Interface mutations in a nanobody modelled against a bacterial heme NO binding protein

The nanobody covers a largely helical surface of the bacterial heme NO binding protein, where aromatic and aliphatic side chains lie among polar and charged ones. All structures and binding effects described here are computed predictions, not measurements.

Target sequence: MKGIVFHLLHQVVAQQYGEKTWDALLTEAGLQGAYTSLGSYEDAELFKIVGAASRQLGLPPNDIVRWFGRGAIPLLAQHYARVFTPHTDARSFVLTLNSVIHPEVRKMYPGADVPNFDFDTSSPEVLVMHYRSKRKMCSFAEGLLLGAADHFGESATIDHTQCMHRGDPQCELRIRFAPAGGA

Starting binder sequence: EVQLVESGGGLVQPGGSLRLSCAASGRTSSIAAMAWYRQAPGKGRELVAGIYAFGLINYADSVKGRFTISRDNAKNTLYLQMNSLRPEDTAVYYCAALLRGEGILDLRRPGDDLYWGQGTLVTVSS

Predicted structure:
Amino acid sequence: MKGIVFHLLHQVVAQQYGEKTWDALLTEAGLQGAYTSLGSYEDAELFKIVGAASRQLGLPPNDIVRWFGRGAIPLLAQHYARVFTPHTDARSFVLTLNSVIHPEVRKMYPGADVPNFDFDTSSPEVLVMHYRSKRKMCSFAEGLLLGAADHFGESATIDHTQCMHRGDPQCELRIRFAPAGGA
Amino acid sequence: EVQLVESGGGLVQPGGSLRLSCAASGRTSSIAAMAWYRQAPGKGRELVAGIYAFGLINYADSVKGRFTISRDNAKNTLYLQMNSLRPEDTAVYYCAALLRGEGILDLRRPGDDLYWGQGTLVTVSS
Repeated sequence: MKGIVFHLLHQVVAQQYGEKTWDALLTEAGLQGAYTSLGSYEDAELFKIVGAASRQLGLPPNDIVRWFGRGAIPLLAQHYARVFTPHTDARSFVLTLNSVIHPEVRKMYPGADVPNFDFDTSSPEVLVMHYRSKRKMCSFAEGLLLGAADHFGESATIDHTQCMHRGDPQCELRIRFAPAGGA
Repeated sequence: EVQLVESGGGLVQPGGSLRLSCAASGRTSSIAAMAWYRQAPGKGRELVAGIYAFGLINYADSVKGRFTISRDNAKNTLYLQMNSLRPEDTAVYYCAALLRGEGILDLRRPGDDLYWGQGTLVTVSS
């Protein structure tokens, strides 16, 4: 896993809860936290930090991962504005993952293992996304989708109809974007 | 500084519903988490439900499936929808807020870094 992921997690935690919280998570996880953005680190280090947060909050690890994905979008929009600014809605943005965003990530971070997404765009109301990765990080993808909706002033409802954690060959996410607000 | 004002408490029969509201004012853009706590007579104050940034929610086991926490950021208001109320839910309910920064992660063990409302009484009795 590339060190940029750990830097994003650090920033999300520190901006919301302070550096003491981040340091406490690293200490509980038995980690030093000396990450470089171009470095490669074991996936297990991320899951140790997530596990520490899960135990401290009393929440499932996948809820923490989803929270991280959602909180990462404002930071990604700040650092990589050029992939966000051409879009006025979340659906338009998400559809560029394979053609624009993932190629840029591989260019900036050589050896990055980015997931491949397949989209079914046949419905204007429901975007269907298939996700397959050996990391099985479907909840992170859910979080990123929710954060993308937040960025464009929308809300997202996600139905996770197939899941690799349940033994399916891939994850299927059925996504509905709507204007934000509780009318 | 944050000010929190609860409303919506009252008397309700077992099986009934109530909706609590907490209006936040002051430095509301610095709020990192909000929560509902309750204190029954002669008992300590306990977490009912907490909501962190980006929609991360923690419910006490005793209220899971019956209570729903939500937050309207545009109105700076925290809600607690309480359904299927039981006599053991009788308590003073307090709204609390955690400001961004050096806060405690675990709302189940609140420290001195929370801002508190004055409380609203909920009585569940036939």

Numbering is sequential along each chain, without an antibody scheme. Each trial modifies the running best, initially the starting binder, and is compared with it.

Trial 1 changes binder Phe54 to His and Leu56 to Trp, both in CDR2. Phe54 rests against target Gln16, Trp67, Arg70 and Gly71, and Leu56 against target Leu59, Asp63 and Trp67. With both mutations present, the binder's hold is predicted to loosen greatly. No reliable bound arrangement emerges. A more polar ring and a bulkier neighbour may suit the surface around Trp67 poorly, though their effects cannot be separated.

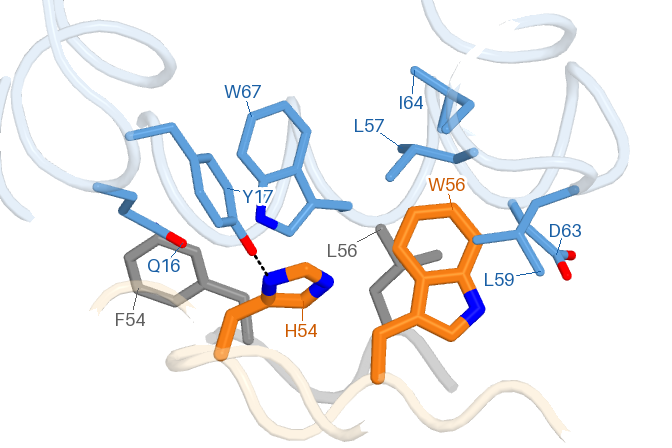
Binder Phe54 to His and Leu56 to Trp, with old side chains gray, new ones orange, and target residues including Gln16, Leu59 and Trp67 blue. The close-ups each come from a single predicted structure, whose polar contacts are dashed; a bond that most other predictions lack is treated as absent in the text.

Trial 2 changes binder Phe54 to Gln and Leu56 to His, both beside target Trp67, and CDR3 Leu105 to Asn, where leucine contacts target Tyr17 and Thr21. When these enter the binder, predicted affinity falls sharply. The binder cannot be placed with confidence, plausibly because polar groups replace hydrophobic contacts in both loops.

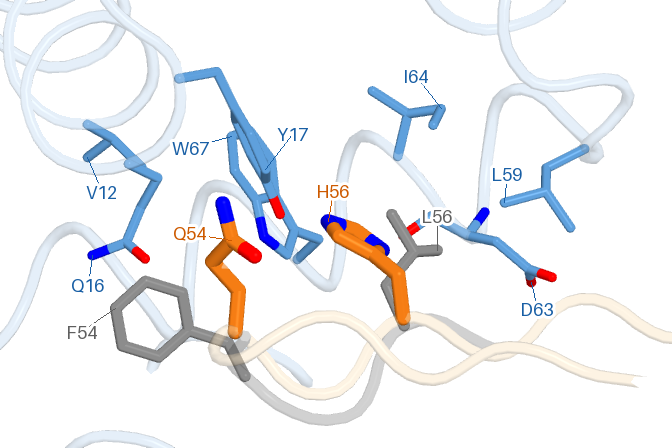
Binder Phe54 to Gln and Leu56 to His, overlaid on the earlier pose near target Gln16, Leu59 and Trp67.

Trial 3 changes binder Asn58 to Leu and Leu105 to Tyr. Asn58 hydrogen-bonds to the backbone of target Leu57 and touches Leu59, while Leu105 meets target Tyr17 and Thr21. The substitutions greatly reduce computed affinity. With no dependable complex to inspect, the loss of that bond and the bulk of tyrosine both remain possible causes.

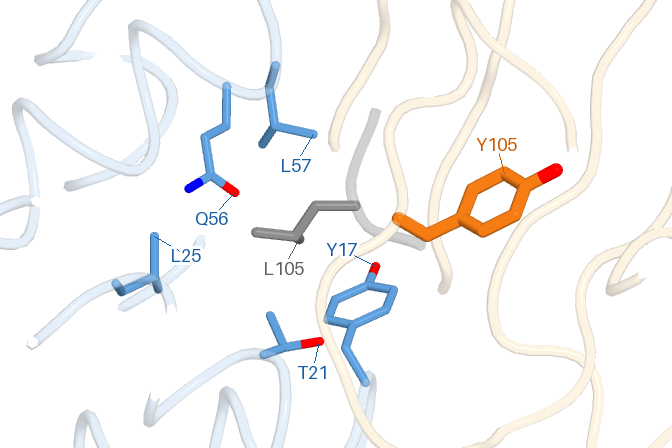
Binder Leu105 to Tyr, overlaid on the earlier pose near target Tyr17 and Thr21.

Trial 4 changes binder Ile57 to Met, at a CDR2 position that only grazes target Leu59. Following the mutation, the modelled complex is about equally stable. Methionine makes the same marginal contact, suggesting that this side chain contributes little. The starting binder remains the running best.

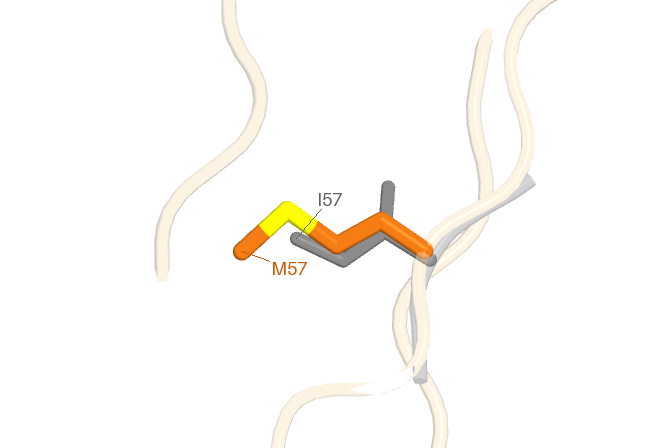
Binder Ile57 to Met, with no target residue near enough to draw.

Trial 5 changes binder Phe54 to Asp, Gly101 to Arg and Arg108 to Lys. Phe54 lies against target Trp67 and Arg70; in CDR3, Gly101 skims target residues 16 to 18, and Arg108 target residues 55 to 58. These changes strongly decrease predicted affinity. No clear binding mode remains. Aspartate probably cannot replace the ring's packing, even near an arginine, but the other mutations may contribute.

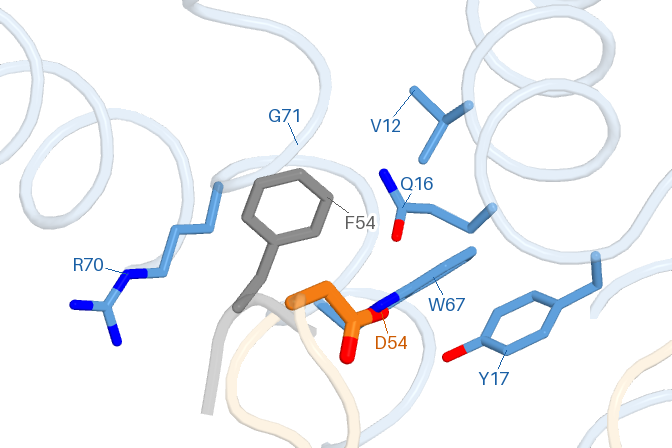
Binder Phe54 to Asp, overlaid on the earlier pose near target Trp67 and Arg70.

Trial 6 changes binder Leu56 to Ile, Ile57 to Val and Arg108 to Gln. Only Leu56 makes substantial contact, with target Leu59, Asp63 and Trp67. With these mutations present, the binder's grip is expected to weaken greatly. Its placement becomes uncertain, and the contacts do not explain so large a loss.

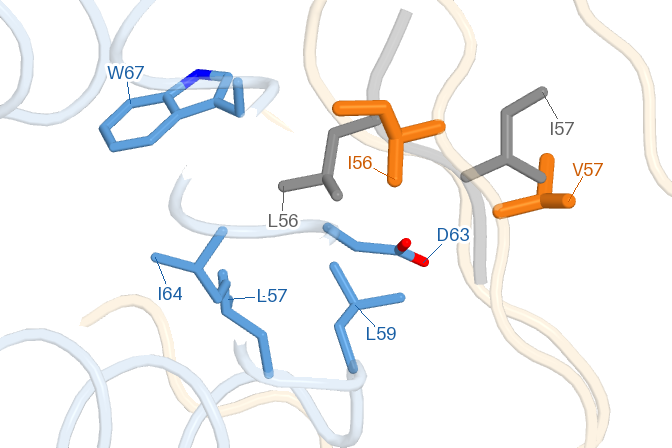
Binder Leu56 to Ile and Ile57 to Val near target Leu59, Asp63 and Trp67.

Trial 7 changes binder Ile104 to Phe in CDR3, where isoleucine has no consistent target contact. When phenylalanine is introduced, predicted affinity rises, and the variant becomes the running best. Phe104 nestles against target Tyr17, Thr21, Leu25, Ala53, Gln56 and Leu57, with a backbone hydrogen bond to Thr21. The broad ring appears to fill a largely hydrophobic hollow better than isoleucine does.

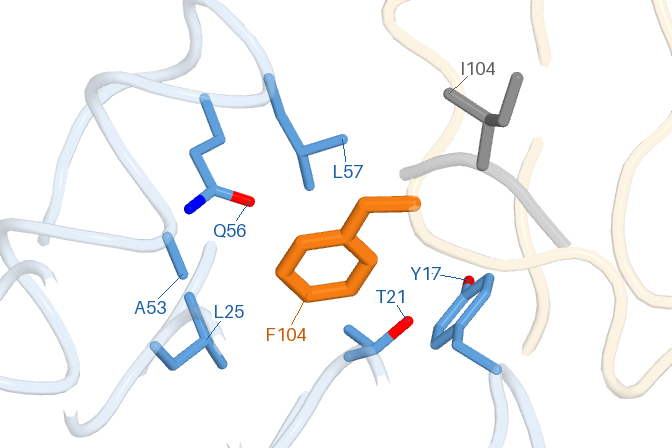
Binder Ile104 to Phe among target Tyr17, Thr21, Leu25 and Leu57.

Trial 8 changes binder Tyr52 to Leu, Asn58 to Leu and Leu105 to Gly. In the running best, Tyr52 contacts target Tyr17 and Leu57, Asn58 contacts target Leu59, and Leu105 now only brushes target Leu57. Following these mutations, the complex is predicted to be more stable, and all three are kept. Leu52 retains the tyrosine's partners, Leu58 meets target Leu57 and Leu59, and Gly105 grazes target Gln56. Target Tyr17 gains backbone hydrogen bonds with binder Ala32 and Ala53 and packing from binder Leu98, while binder Phe54 leaves target Gln16. The loops may settle more closely around Tyr17, though no single mutation can be credited.

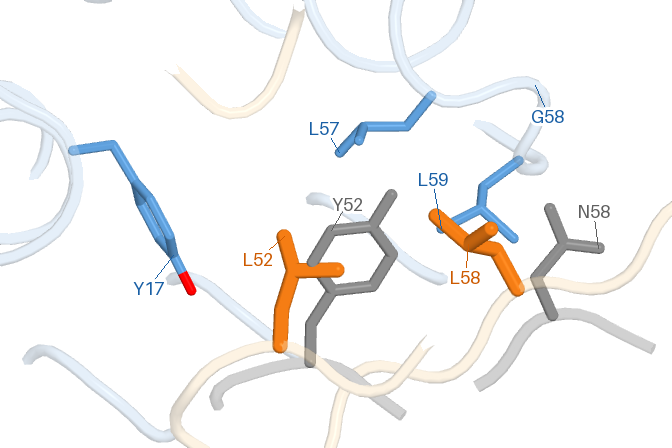
Binder Tyr52 to Leu and Asn58 to Leu near target Tyr17, Leu57 and Leu59.

Trial 9 changes binder Ala53 to Tyr. This CDR2 alanine touches target Gln16 and makes backbone hydrogen bonds with target Tyr17 and Trp67. The change sharply decreases computed affinity. No trustworthy complex results, probably because a large ring cannot fit where the backbone approaches so closely.

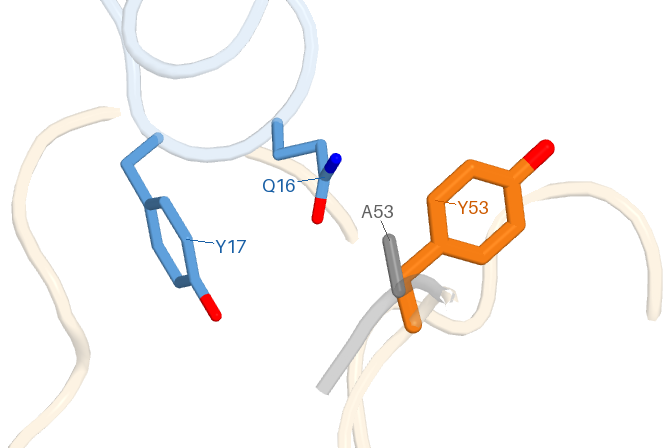
Binder Ala53 to Tyr beside target Gln16 and Tyr17.

Trial 10 changes binder Leu52 to Phe, Ala53 to Ile and Gly105 to Leu. The first two adjoin target Tyr17, and Gly105 lightly touches target Gln56. With all three present, the predicted hold loosens greatly. The binder finds no definite position. Each side chain grows, so crowding is plausible, particularly at position 53 given trial 9.

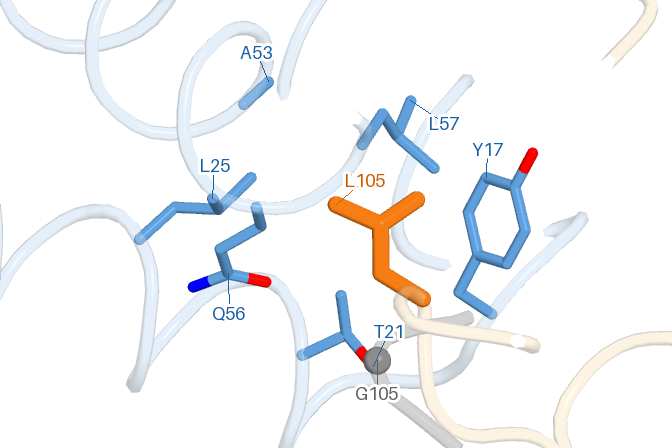
Binder Gly105 to Leu near target Tyr17, Gln56 and Leu57.

Trial 11 changes binder Leu52 to Tyr and Phe104 to Ile, restoring their starting identities. Both outgoing residues contact target Tyr17 and Leu57, and Phe104 also meets Thr21 and Gln56. When the pair is introduced, predicted affinity drops steeply. The bound geometry is unresolved. Losing the ring may be especially costly now that binder position 105 has no side chain to compensate.

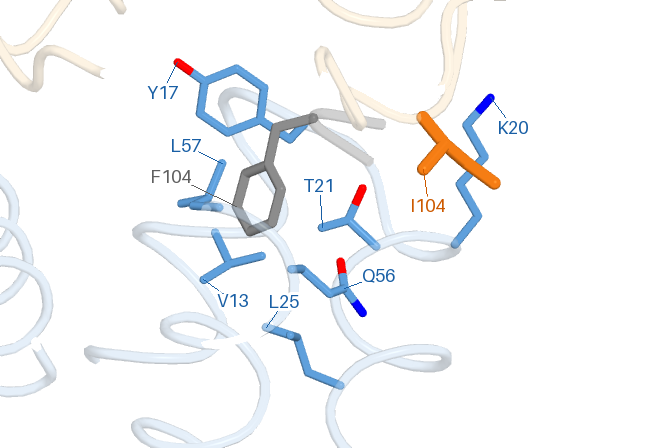
Binder Phe104 to Ile, overlaid on the earlier pose near target Tyr17, Thr21 and Leu57.

Trial 12 changes only binder Phe104 to Met, replacing the ring against target Tyr17, Thr21, Gln56 and Leu57. The substitution greatly reduces modelled affinity. No convincing placement is found, suggesting that this hollow needs a flat, rigid shape as well as hydrophobicity.

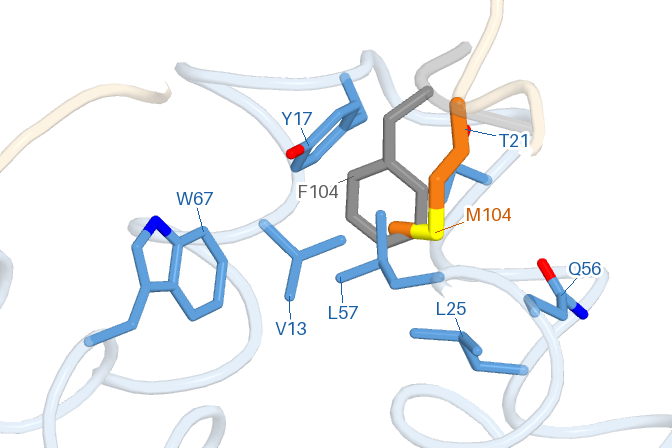
Binder Phe104 to Met among target Tyr17, Thr21, Leu25 and Leu57.

Trial 13 changes binder Gly55 to Asp and Ile57 to Val in CDR2. Gly55 has no persistent target contact, and Ile57 scarcely reaches target Leu59. Following these mutations, the computed complex is more stable, and both join the running best. Asp55 forms a salt bridge with target Arg70, while Val57 stays peripheral. The charge pair is the likelier explanation, although it is not tested alone.

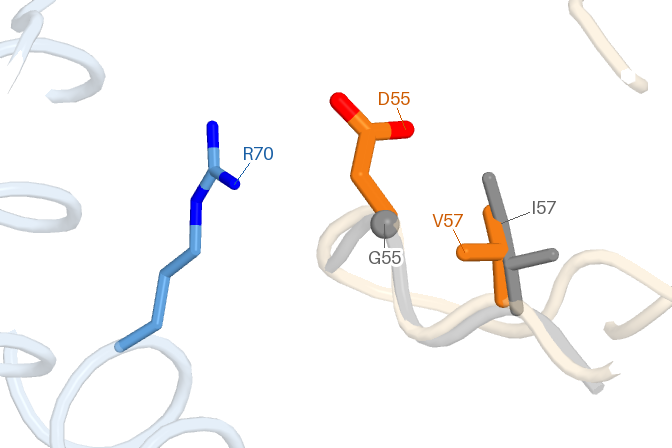
Binder Gly55 to Asp and Ile57 to Val, with target Arg70.

Trial 14 changes binder Phe54 to Lys, removing the ring from target Trp67, Arg70 and Gly71. The change severely decreases predicted affinity. Lys54 forms a salt bridge with target Asp150 but lies against the like-charged Arg70, and the hydrogen bonds around target Tyr17 rearrange. Repulsion and lost aromatic packing probably outweigh the new bridge.

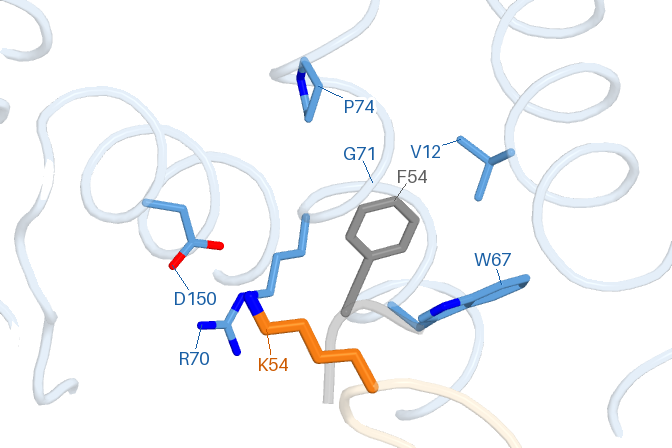
Binder Phe54 to Lys near target Trp67, Arg70 and Asp150.

Trial 15 changes binder Ala32 to Gly, Glu102 to Arg and Phe104 to Ile. Ala32, in CDR1, rests on target Gln16 and Tyr17, Glu102 forms a salt bridge with target Lys20, and Phe104 occupies the hollow. With these mutations present, the hold is predicted to loosen. Gly32 keeps only its backbone bond to Tyr17, and Arg102 loses the bridge. Ile104 contacts target Tyr17 and Thr21 but no longer packs against Leu25, Gln56 or Leu57. Any of these losses may contribute.

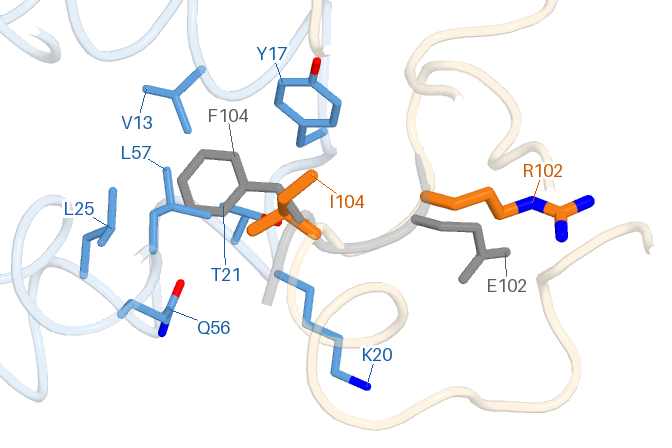
Binder Phe104 to Ile and Glu102 to Arg near target Tyr17, Lys20 and Thr21.

Trial 16 changes binder Ala32 to Gly, Phe54 to Arg and Gly103 to Ser. Ala32 contacts target Gln16 and Tyr17, Phe54 covers target Trp67, Arg70 and Gly71, and Gly103 skims target Tyr17, Lys20 and Thr21. When these enter the binder, expected affinity falls sharply. Arg54 pairs with target Asp150 while sitting close to Arg70, and binder Ala53 loses its packing and hydrogen bonds. Gly32 and Ser103 make only faint contact. The resemblance to trial 14 suggests the same charge conflict, although the mutations are not separated.

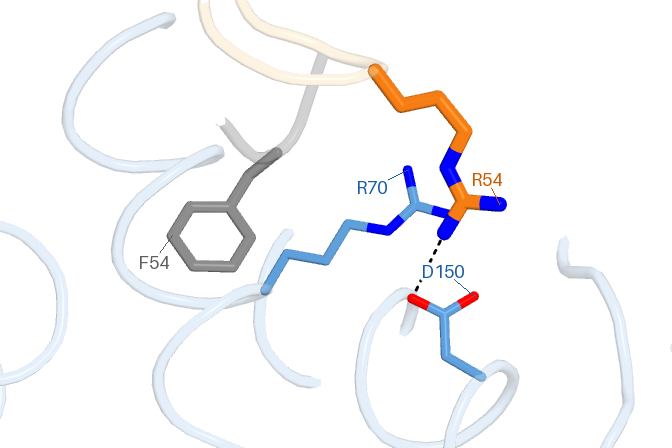
Binder Phe54 to Arg near target Arg70 and Asp150, with the old binder overlaid on the new pose.

The overall best is the design from trial 13, predicted to bind far better than the start. It carries Tyr52 to Leu, Gly55 to Asp, Ile57 to Val, Asn58 to Leu, Ile104 to Phe and Leu105 to Gly.

Final binder sequence: EVQLVESGGGLVQPGGSLRLSCAASGRTSSIAAMAWYRQAPGKGRELVAGILAFDLVLYADSVKGRFTISRDNAKNTLYLQMNSLRPEDTAVYYCAALLRGEGFGDLRRPGDDLYWGQGTLVTVSS

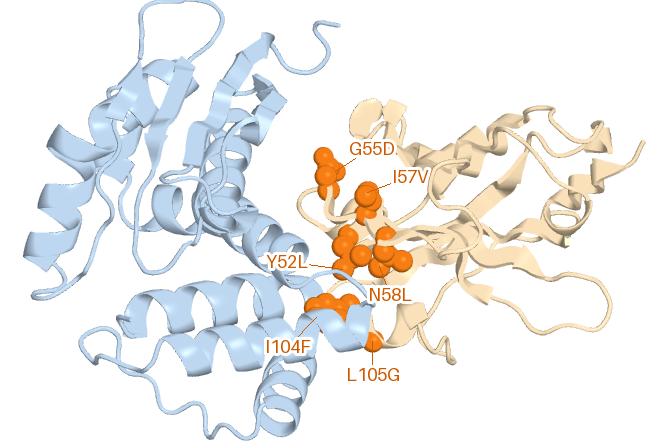
The whole final complex, with the target pale blue, the binder pale orange, and side chains that differ from the start as orange spheres.

The predictions favor a binder with two aromatic anchors: Phe104 among target Tyr17, Thr21, Leu25 and Leu57, and Phe54 against target Trp67, Arg70 and Gly71. They also favor a small residue at binder position 53, whose backbone lies close to the target. Support for other features comes only from combined mutations: leucines at binder positions 52, 56 and 58 over the hydrophobic surface, alanine at 32, glycine at 105, and acidic residues at 55 and 102 facing target Arg70 and Lys20. Binder position 57 appears tolerant. The predictions disfavor bulk at 53, polar or charged replacements at 54, including positive ones beside target Arg70, and aliphatic substitutes for the ring at 104.